# Side-chain changes in a minibinder against an actinomycete oxidoreductase

The target is an NADPH-dependent oxidoreductase from Actinomycetes, or possibly one domain of it.

Target sequence: MPGPPHRSNHPAPQVVLIGGSLCASSRTGRLAVWCAGRCAEEGAVVTCLRGADLELPFYRPHRGDGPQRVPRIVAALARADGVVLLSPTYHGTVSGLLKNALDYANDLADAREPFLSDRPIGCVAISSGEQGAHSTLATLRTIAHALRGWPTPLGLALSGERAELDTTGAPADPRTRAALEILLDQVLVAARRRVRPTVAGARR

Starting binder: MSEEEREEERVREFRRRLEELKRLAREGDPDADELFDELLEVARNSKRLRRYQPGMVVEFFRVMDELEARRS

In silico complex, binder last:
Amino acid sequence: MPGPPHRSNHPAPQVVLIGGSLCASSRTGRLAVWCAGRCAEEGAVVTCLRGADLELPFYRPHRGDGPQRVPRIVAALARADGVVLLSPTYHGTVSGLLKNALDYANDLADAREPFLSDRPIGCVAISSGEQGAHSTLATLRTIAHALRGWPTPLGLALSGERAELDTTGAPADPRTRAALEILLDQVLVAARRRVRPTVAGARR
Amino acid sequence: MSEEEREEERVREFRRRLEELKRLAREGDPDADELFDELLEVARNSKRLRRYQPGMVVEFFRVMDELEARRS
């Protein structure tokens, strides 16, 4: 039997990556782009949201005004088979920018798959200090769970030298790069299951 | 030996060496860094370990945090 190309008749998994920082040159934004490239190399269709993509009004539940233009993040999350959340640490937790953007997931409350139900969610926290990175990671995982998603078993809290990036936006530390690639693999394995027919499906 | 049996053996060996790594890290033994890097290469190359043993992968990367804390 020859080697196994991915010659599936099914669409590639859609992965949404969200970098919770406005600055175009931020570590969070640059890392999100690098992660998107890794997912694309593994066959995913990627949407990477960061910077201006997250400049949204404060979320307001219940609009009552009839149809409104769907924000790009809401459309992307509705289609996502997997999600990766990357946040800097501000005052011990996720950025307000990221939190506000994720509150727009309430617009999916009545969707066929509400919020982020059953999607794998990779979580990456970035901080100058170790304690802040861990507390931010814990918050990211709590948000993912509250949105009914499945945080991947591996999450990363990056601080100090471990948070440094090379000129390509990759983690400069080889151990951190390997950990992140494994985190992304956990997202992709689960995301692929959503778009492929499975043996379990045939066994009813 | 089948490919499935070889992979299962690699997983058992990884588990055994992970327990040694955790001991070396707790004791502050400088050999912990070398063993960590050896196991990192195993984890990078074993899809079965990553797919079916995610708890063990998390335990492994927690040692990275311990090694960094000891450096400071």

All structures and binding outcomes described here come from computation, and none has been measured.

## E7G/D33E/E66Q

The mutant E7G/D33E/E66Q is predicted to bind about as well as its parent, meaning the best design so far, and is not carried forward. On binder helix 2, the longer E33 reproduces the salt bridge and backbone hydrogen bond that D33 makes with target R175, so either acid seems to serve. Binder positions 7 and 66 make no lasting target contact before or after.

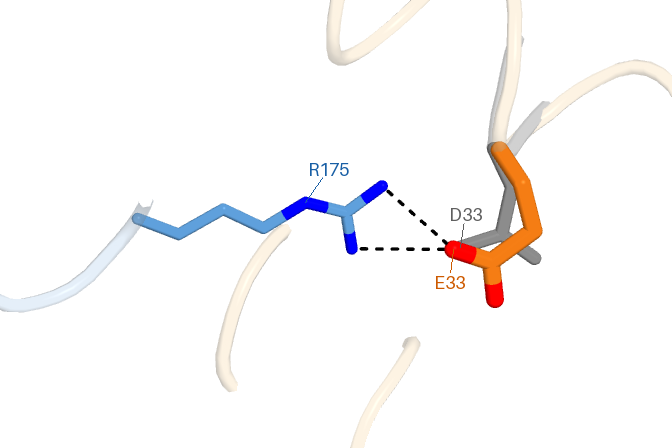
D33E is shown beside target R175, with the old side chain gray, the new one orange and the target blue. Each close-up shows one of several predicted models, with close polar atoms joined by dashes; the description keeps to bonds found in a majority of the models.

## R51L/V57F/E68D

R51L/V57F/E68D is predicted to impair binding. On binder helix 3, L51 rests against target V189, replacing an arginine close to the similarly charged target R193. On helix 4, position 57 shifts its glancing contact from target I182 to L154, and D68 turns packing against target R162 into a salt bridge. These exchanges look reasonable and do not explain the loss.

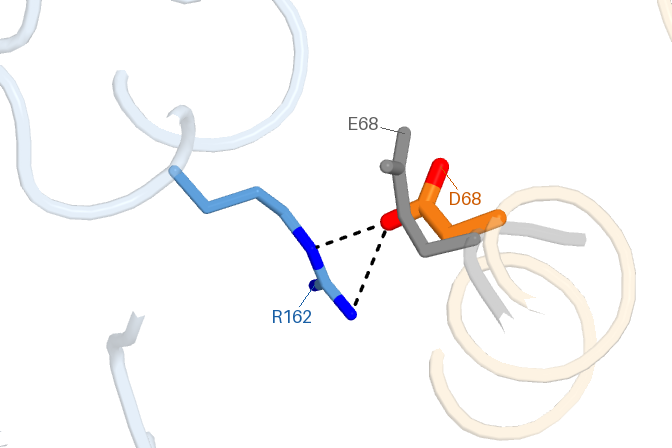
E68D is shown with target R162.

## F36H/D37Y/F61L

F36H/D37Y/F61L is computed to be strongly unfavorable, and the mutant cannot be placed reliably on the target. In the parent, F36 lies against target R175, D37 pairs with that arginine's charge, and F61 sits among target L154, A179 and I182. Losing an acid and both phenyl rings may weaken the two sites at once.

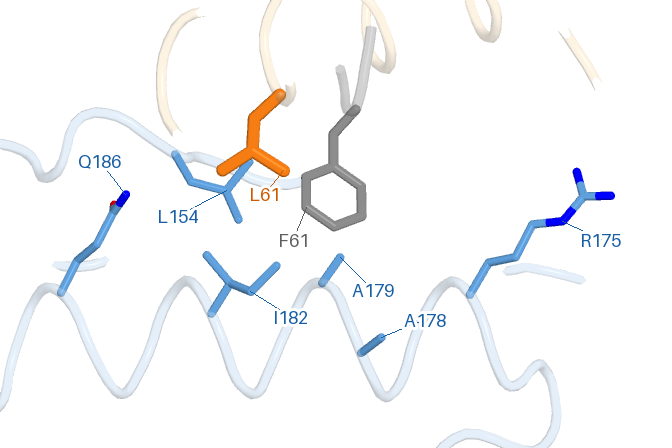
F61L is shown among target residues including L154, A179 and I182.

## L40M/R51W/P54K

By the score, L40M/R51W/P54K is far inferior to the parent. No dependable complex emerges, leaving only the old contacts to interpret: binder L40 packs against target R175 and A178, and binder P54 against target P153. Lysine may suit the nonpolar proline poorly, but the flexible M40 or bulky W51 could also be responsible.

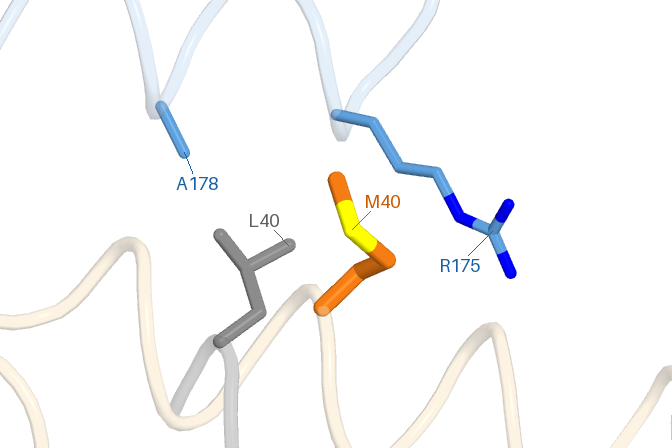
L40M is overlaid on the parent's pose beside target R175 and A178.

## F36N/D37Q/R50K

F36N/D37Q/R50K is predicted to impair binding severely, leaving the binder's placement uncertain. Neutral amides replace the ring and the acid that engage target R175. Binder K50 keeps its charge but lacks the broad guanidinium group of R50, which pairs with target D185 while lying along I182. Reduced support for target R175 is a plausible cause.

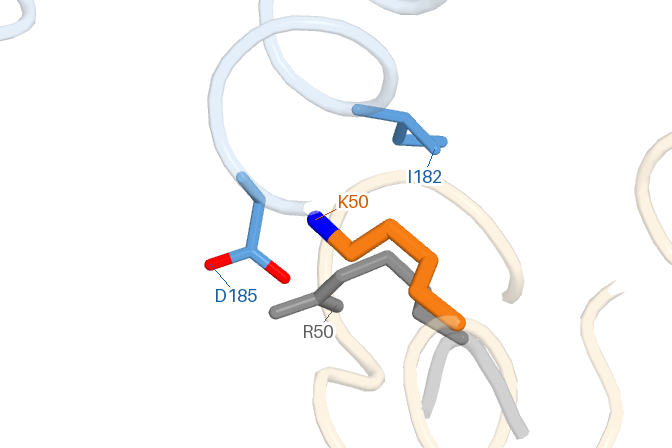
R50K is superimposed on the parent's pose near target I182 and D185.

## D33E/F36G/R51V

The combination D33E/F36G/R51V is computed to be unfavorable. Binder E33 retains the salt bridge to target R175, but the backbone hydrogen bond disappears, as does the packing supplied by F36. Binder V51 trades proximity to target R193 for contact with V189. That gain apparently cannot offset a looser hold on R175, and glycine may also destabilize helix 2.

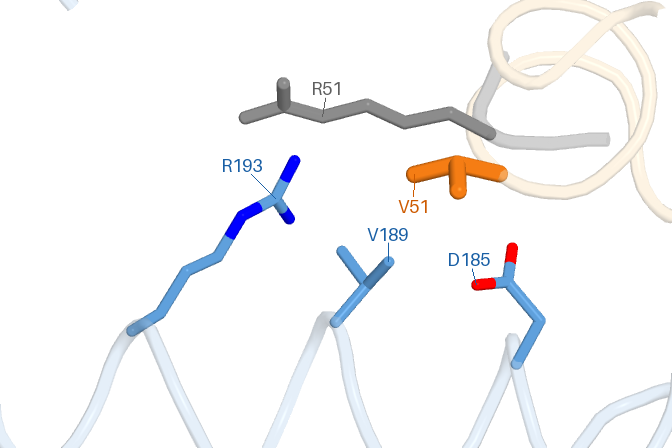
R51V is shown with target D185, V189 and R193.

## F36D/R51Q/F61I

F36D/R51Q/F61I is far inferior by the score and yields no trustworthy bound arrangement. Although Q51 removes a positive charge near target R193, the binder gives up its rings at target R175 and at the L154, A179 and I182 patch. An acid at 36 and a branched aliphatic residue at 61 may be poor substitutes for flat packing surfaces.

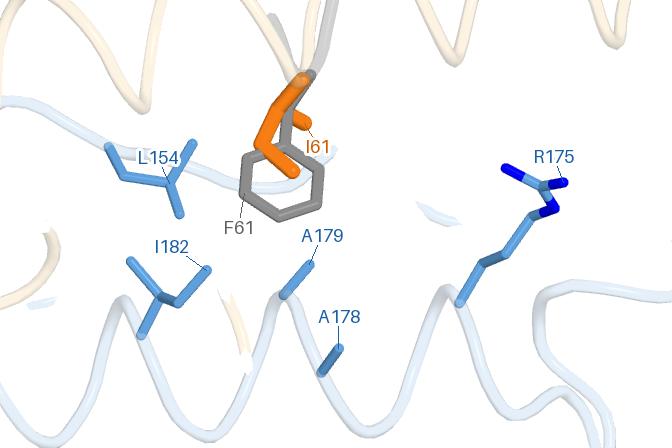
F61I is shown with target L154, R175, A178, A179 and I182.

## F36E/M64Q/D65N/L67Y

For F36E/M64Q/D65N/L67Y, the computed effect is highly unfavorable, and the binding geometry is unresolved. The parent's F36 and M64 both press against target R175, L67 grazes it, and D65 forms a salt bridge with target R162. Making the packing residues polar while neutralizing the acid probably erodes contact with both arginines.

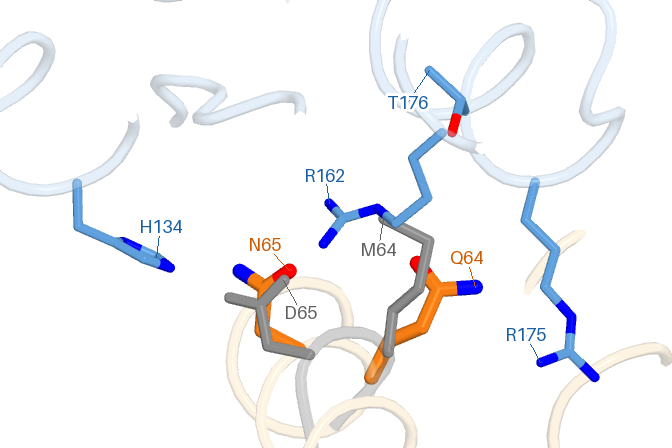
D65N and M64Q are overlaid on the parent's pose with target H134, R162, R175 and T176.

## F36V/A43K/D65A/R71E

F36V/A43K/D65A/R71E is predicted to impair binding greatly, with no reliable placement. The binder's side chain against target R175 shrinks, its acid facing target R162 is removed, and lysine replaces an alanine that skims the nonpolar target I182. Any of these could contribute, whereas binder R71 has no persistent contact to lose.

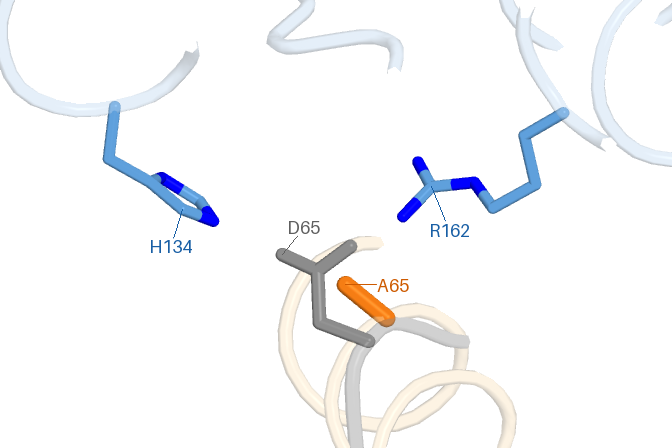
D65A is laid onto the parent's pose beside target H134 and R162.

## D33E/A43L/R44M/Q53H

D33E/A43L/R44M/Q53H is predicted to improve binding greatly and becomes the parent. On binder helix 2, L43 packs against target I182, which alanine hardly reaches, and M44 contacts I182 as well as the original partner, A178. Binder E33 preserves the bonds to target R175, while H53, in a loop, has no stable contact.

Nearby, binder R50 loses its salt bridge to target D185. Binder R51 now pairs with that acid, touches target V189 and lies near R192 instead of R193. Fuller nonpolar coverage of I182 is a reasonable explanation for the gain, although no change is tested alone.

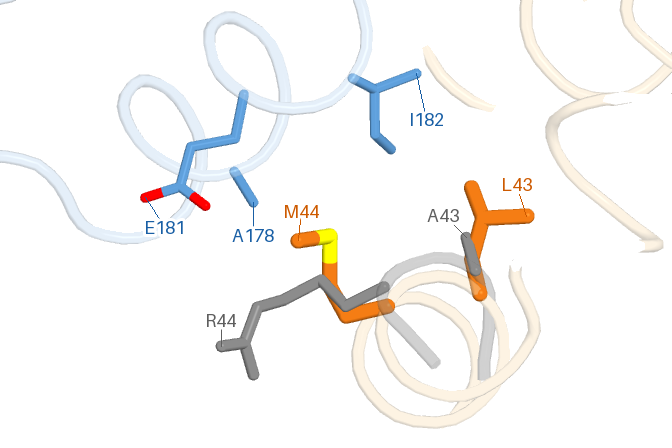
R44M and A43L are shown with target A178, E181 and I182.

## E33D/L40A/D65W

Against the new parent, E33D/L40A/D65W is far inferior by the score. Binder D33 keeps the bonds to target R175, but A40 loses leucine's packing against R175 and A178. Binder W65 exchanges the salt bridge with target R162 for contact with H134. These losses seem to outweigh new contacts from binder M44, R50 and V58 to target E181, D185 and L154, respectively.

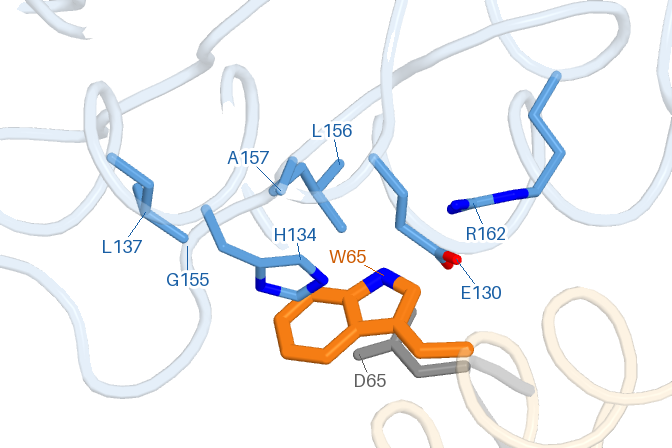
D65W is shown among target residues including H134 and R162.

## E7G/R15A/R62E

E7G/R15A/R62E is computed to be roughly neutral, and the parent is retained. Binder positions 7 and 15 on helix 1 and 62 on helix 4 engage the target in neither design, which probably explains why their charges can be altered.

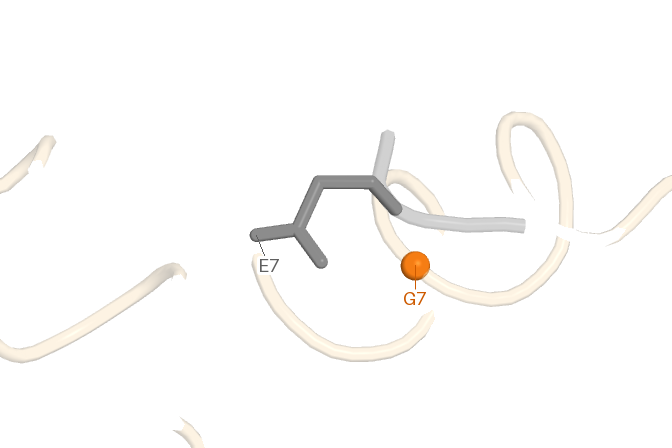
E7G is shown with no target residue near enough to draw.

## E33D/M44K/E68D

E33D/M44K/E68D is predicted to leave binding essentially unchanged and is not kept. Binder D33 maintains the bonds to target R175, while K44 touches target A178 but loses I182. Binder D68 adds a salt bridge to target R162, and binder R50 regains one to target D185. The added charge pairs may balance the lost packing.

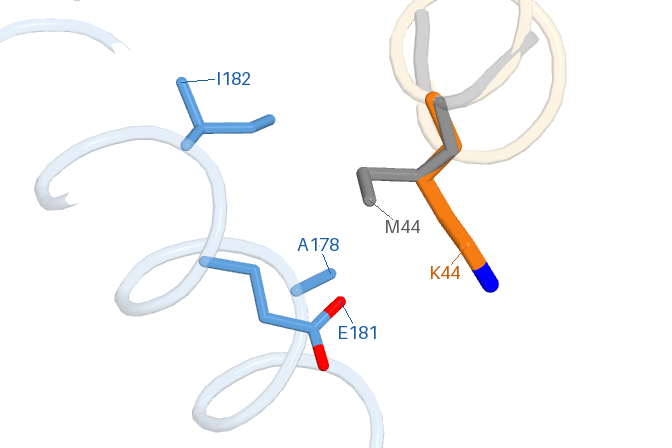
M44K is shown beside target A178, E181 and I182.

## R50F/V58K/F61S/E68F

R50F/V58K/F61S/E68F is computed to be very unfavorable, and no credible complex results. The parent's V58 and F61 cover the nonpolar target residues P153, L154, A179 and I182, a surface that lysine and serine probably suit poorly. The phenylalanines also replace binder residues lying against target I182 and R162, so the cause cannot be localized.

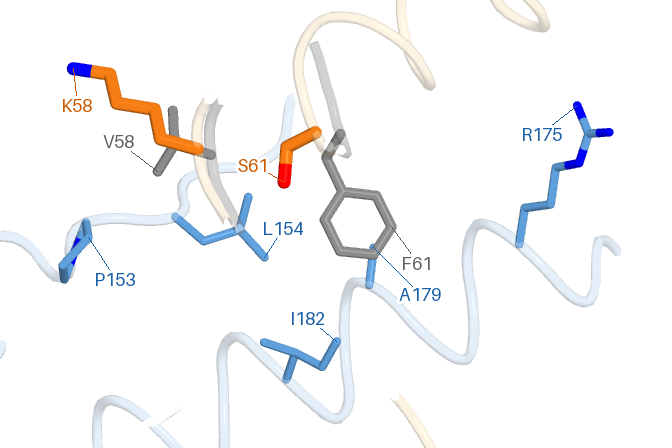
F61S and V58K are overlaid on the parent's pose with target P153, L154, R175, A179 and I182.

## R51H/P54V/V58F/F61V

By the score, R51H/P54V/V58F/F61V is greatly inferior, and its position on the target is uncertain. Binder residues 54 and 58, formerly against target P153, stay nonpolar, as does 61, suggesting that shape matters here as well as hydrophobicity. Replacing binder R51, which pairs with target D185, may add to the damage.

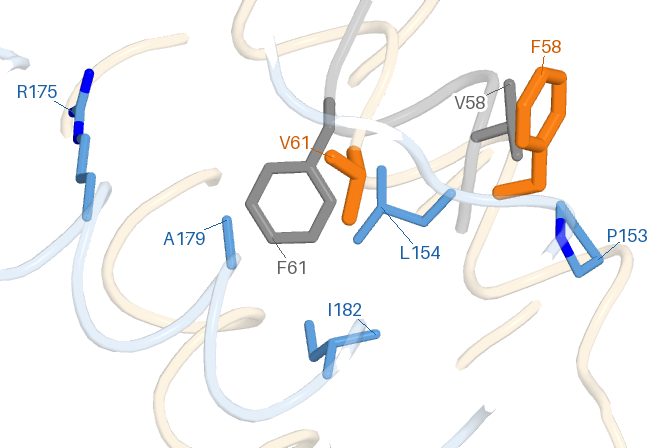
F61V and V58F are shown with target P153, L154, R175, A179 and I182.

## E33S/M44R/R51K/V58A

E33S/M44R/R51K/V58A is predicted to impair binding sharply. Binder S33 hydrogen-bonds to target R175 but cannot form the salt bridge. Binder R44 makes no sustained contact, L43 leaves target I182, and K51 merely brushes target R193 instead of engaging D185 and V189. Although binder A58 reaches both target P153 and L154, the losses along helices 2 and 3 appear to dominate.

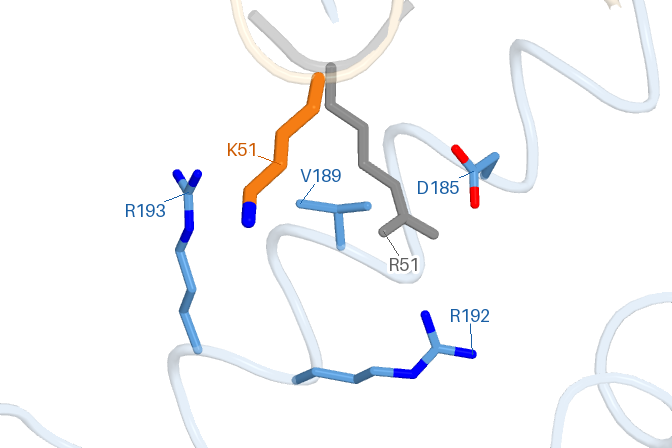
R51K is shown with target D185, V189, R192 and R193.

## N45G/Y52N/E68D

N45G/Y52N/E68D is computed to be favorable and becomes the parent. The shorter acid at binder position 68 keeps its packing against target R162 and adds a salt bridge. Binder R50 also recovers its bridge to target D185, while L43 loses its packing against target I182.

The new charge pairs may help, but E68D also occurs in an inferior mutant and a neutral one. Binder positions 45 and 52 have no lasting target contact before or after, yet could act by adjusting helices 2 and 3.

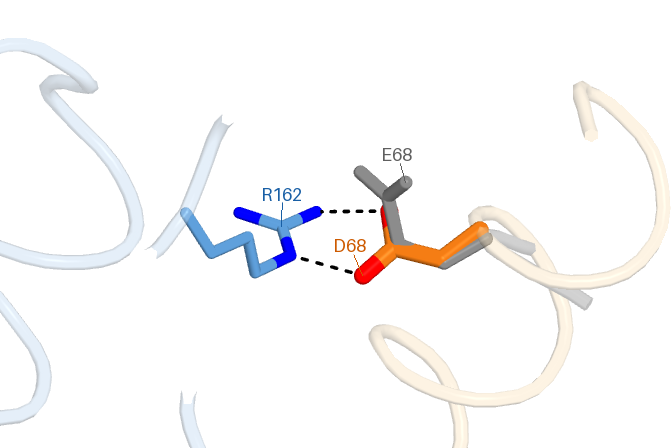
E68D is shown next to target R162.

## E33T/L40F/V57A

E33T/L40F/V57A is far inferior to that parent by the score. Binder T33 loses both bonds to target R175, whereas F40 still lies against R175 and A178, and A57 remains marginal. Binder L43 regains target I182 as R50 loses its bridge to target D185. The missing acid is a likely cause, though the bulk of F40 may also matter.

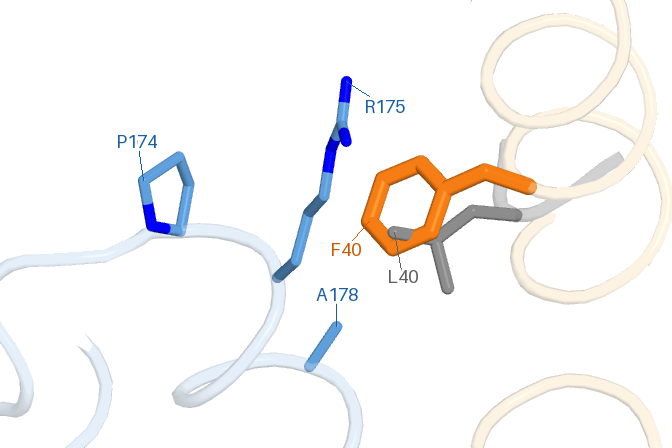
L40F is shown with target P174, R175 and A178.

## D33E/A43L/R44M/N45G/Y52N/Q53H/E68D

The best design overall combines D33E/A43L/R44M/Q53H with N45G/Y52N/E68D. It is predicted to bind far better than the starting binder, and its interface is modelled with confidence.

Final binder: MSEEEREEERVREFRRRLEELKRLAREGDPDAEELFDELLEVLMGSKRLRRNHPGMVVEFFRVMDELDARRS

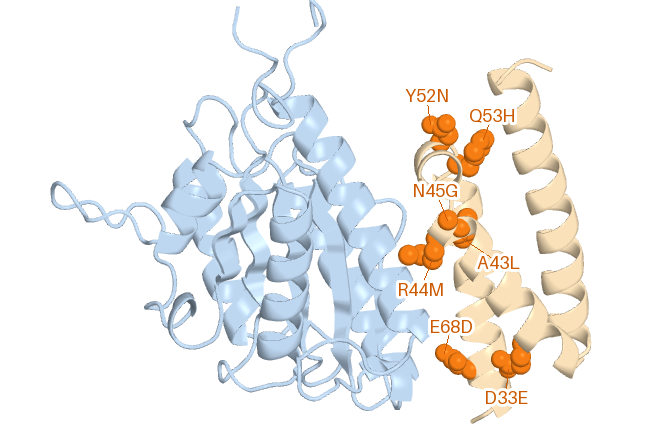
The whole final complex is shown with the target pale blue, the binder pale orange and side chains that differ from the start as orange spheres.

The predictions favor a binder that surrounds target R175 with both negative charge and nonpolar surface: acids at 33 and 37, phenylalanine at 36, leucine at 40 and methionine at 64. Either aspartate or glutamate serves at 33. They also favor a closely fitted hydrophobic face, with binder F61 against target L154, A179 and I182, and binder P54 and V58 against target P153. Binder L43 and M44 accompany the largest predicted gain, though only M44 still packs against target I182 in the final design.

Around this core, the favored design pairs opposite charges: binder D68 with target R162, binder R50 and R51 with target D185, and binder K47 with target E42.

The predictions argue against replacing binder F36, L40 or F61, even with other nonpolar residues, against removing the acids at 33, 37 or 65, and against placing lysine opposite target P153. Because every mutant carries several changes, these preferences are inferred from recurring patterns rather than isolated effects.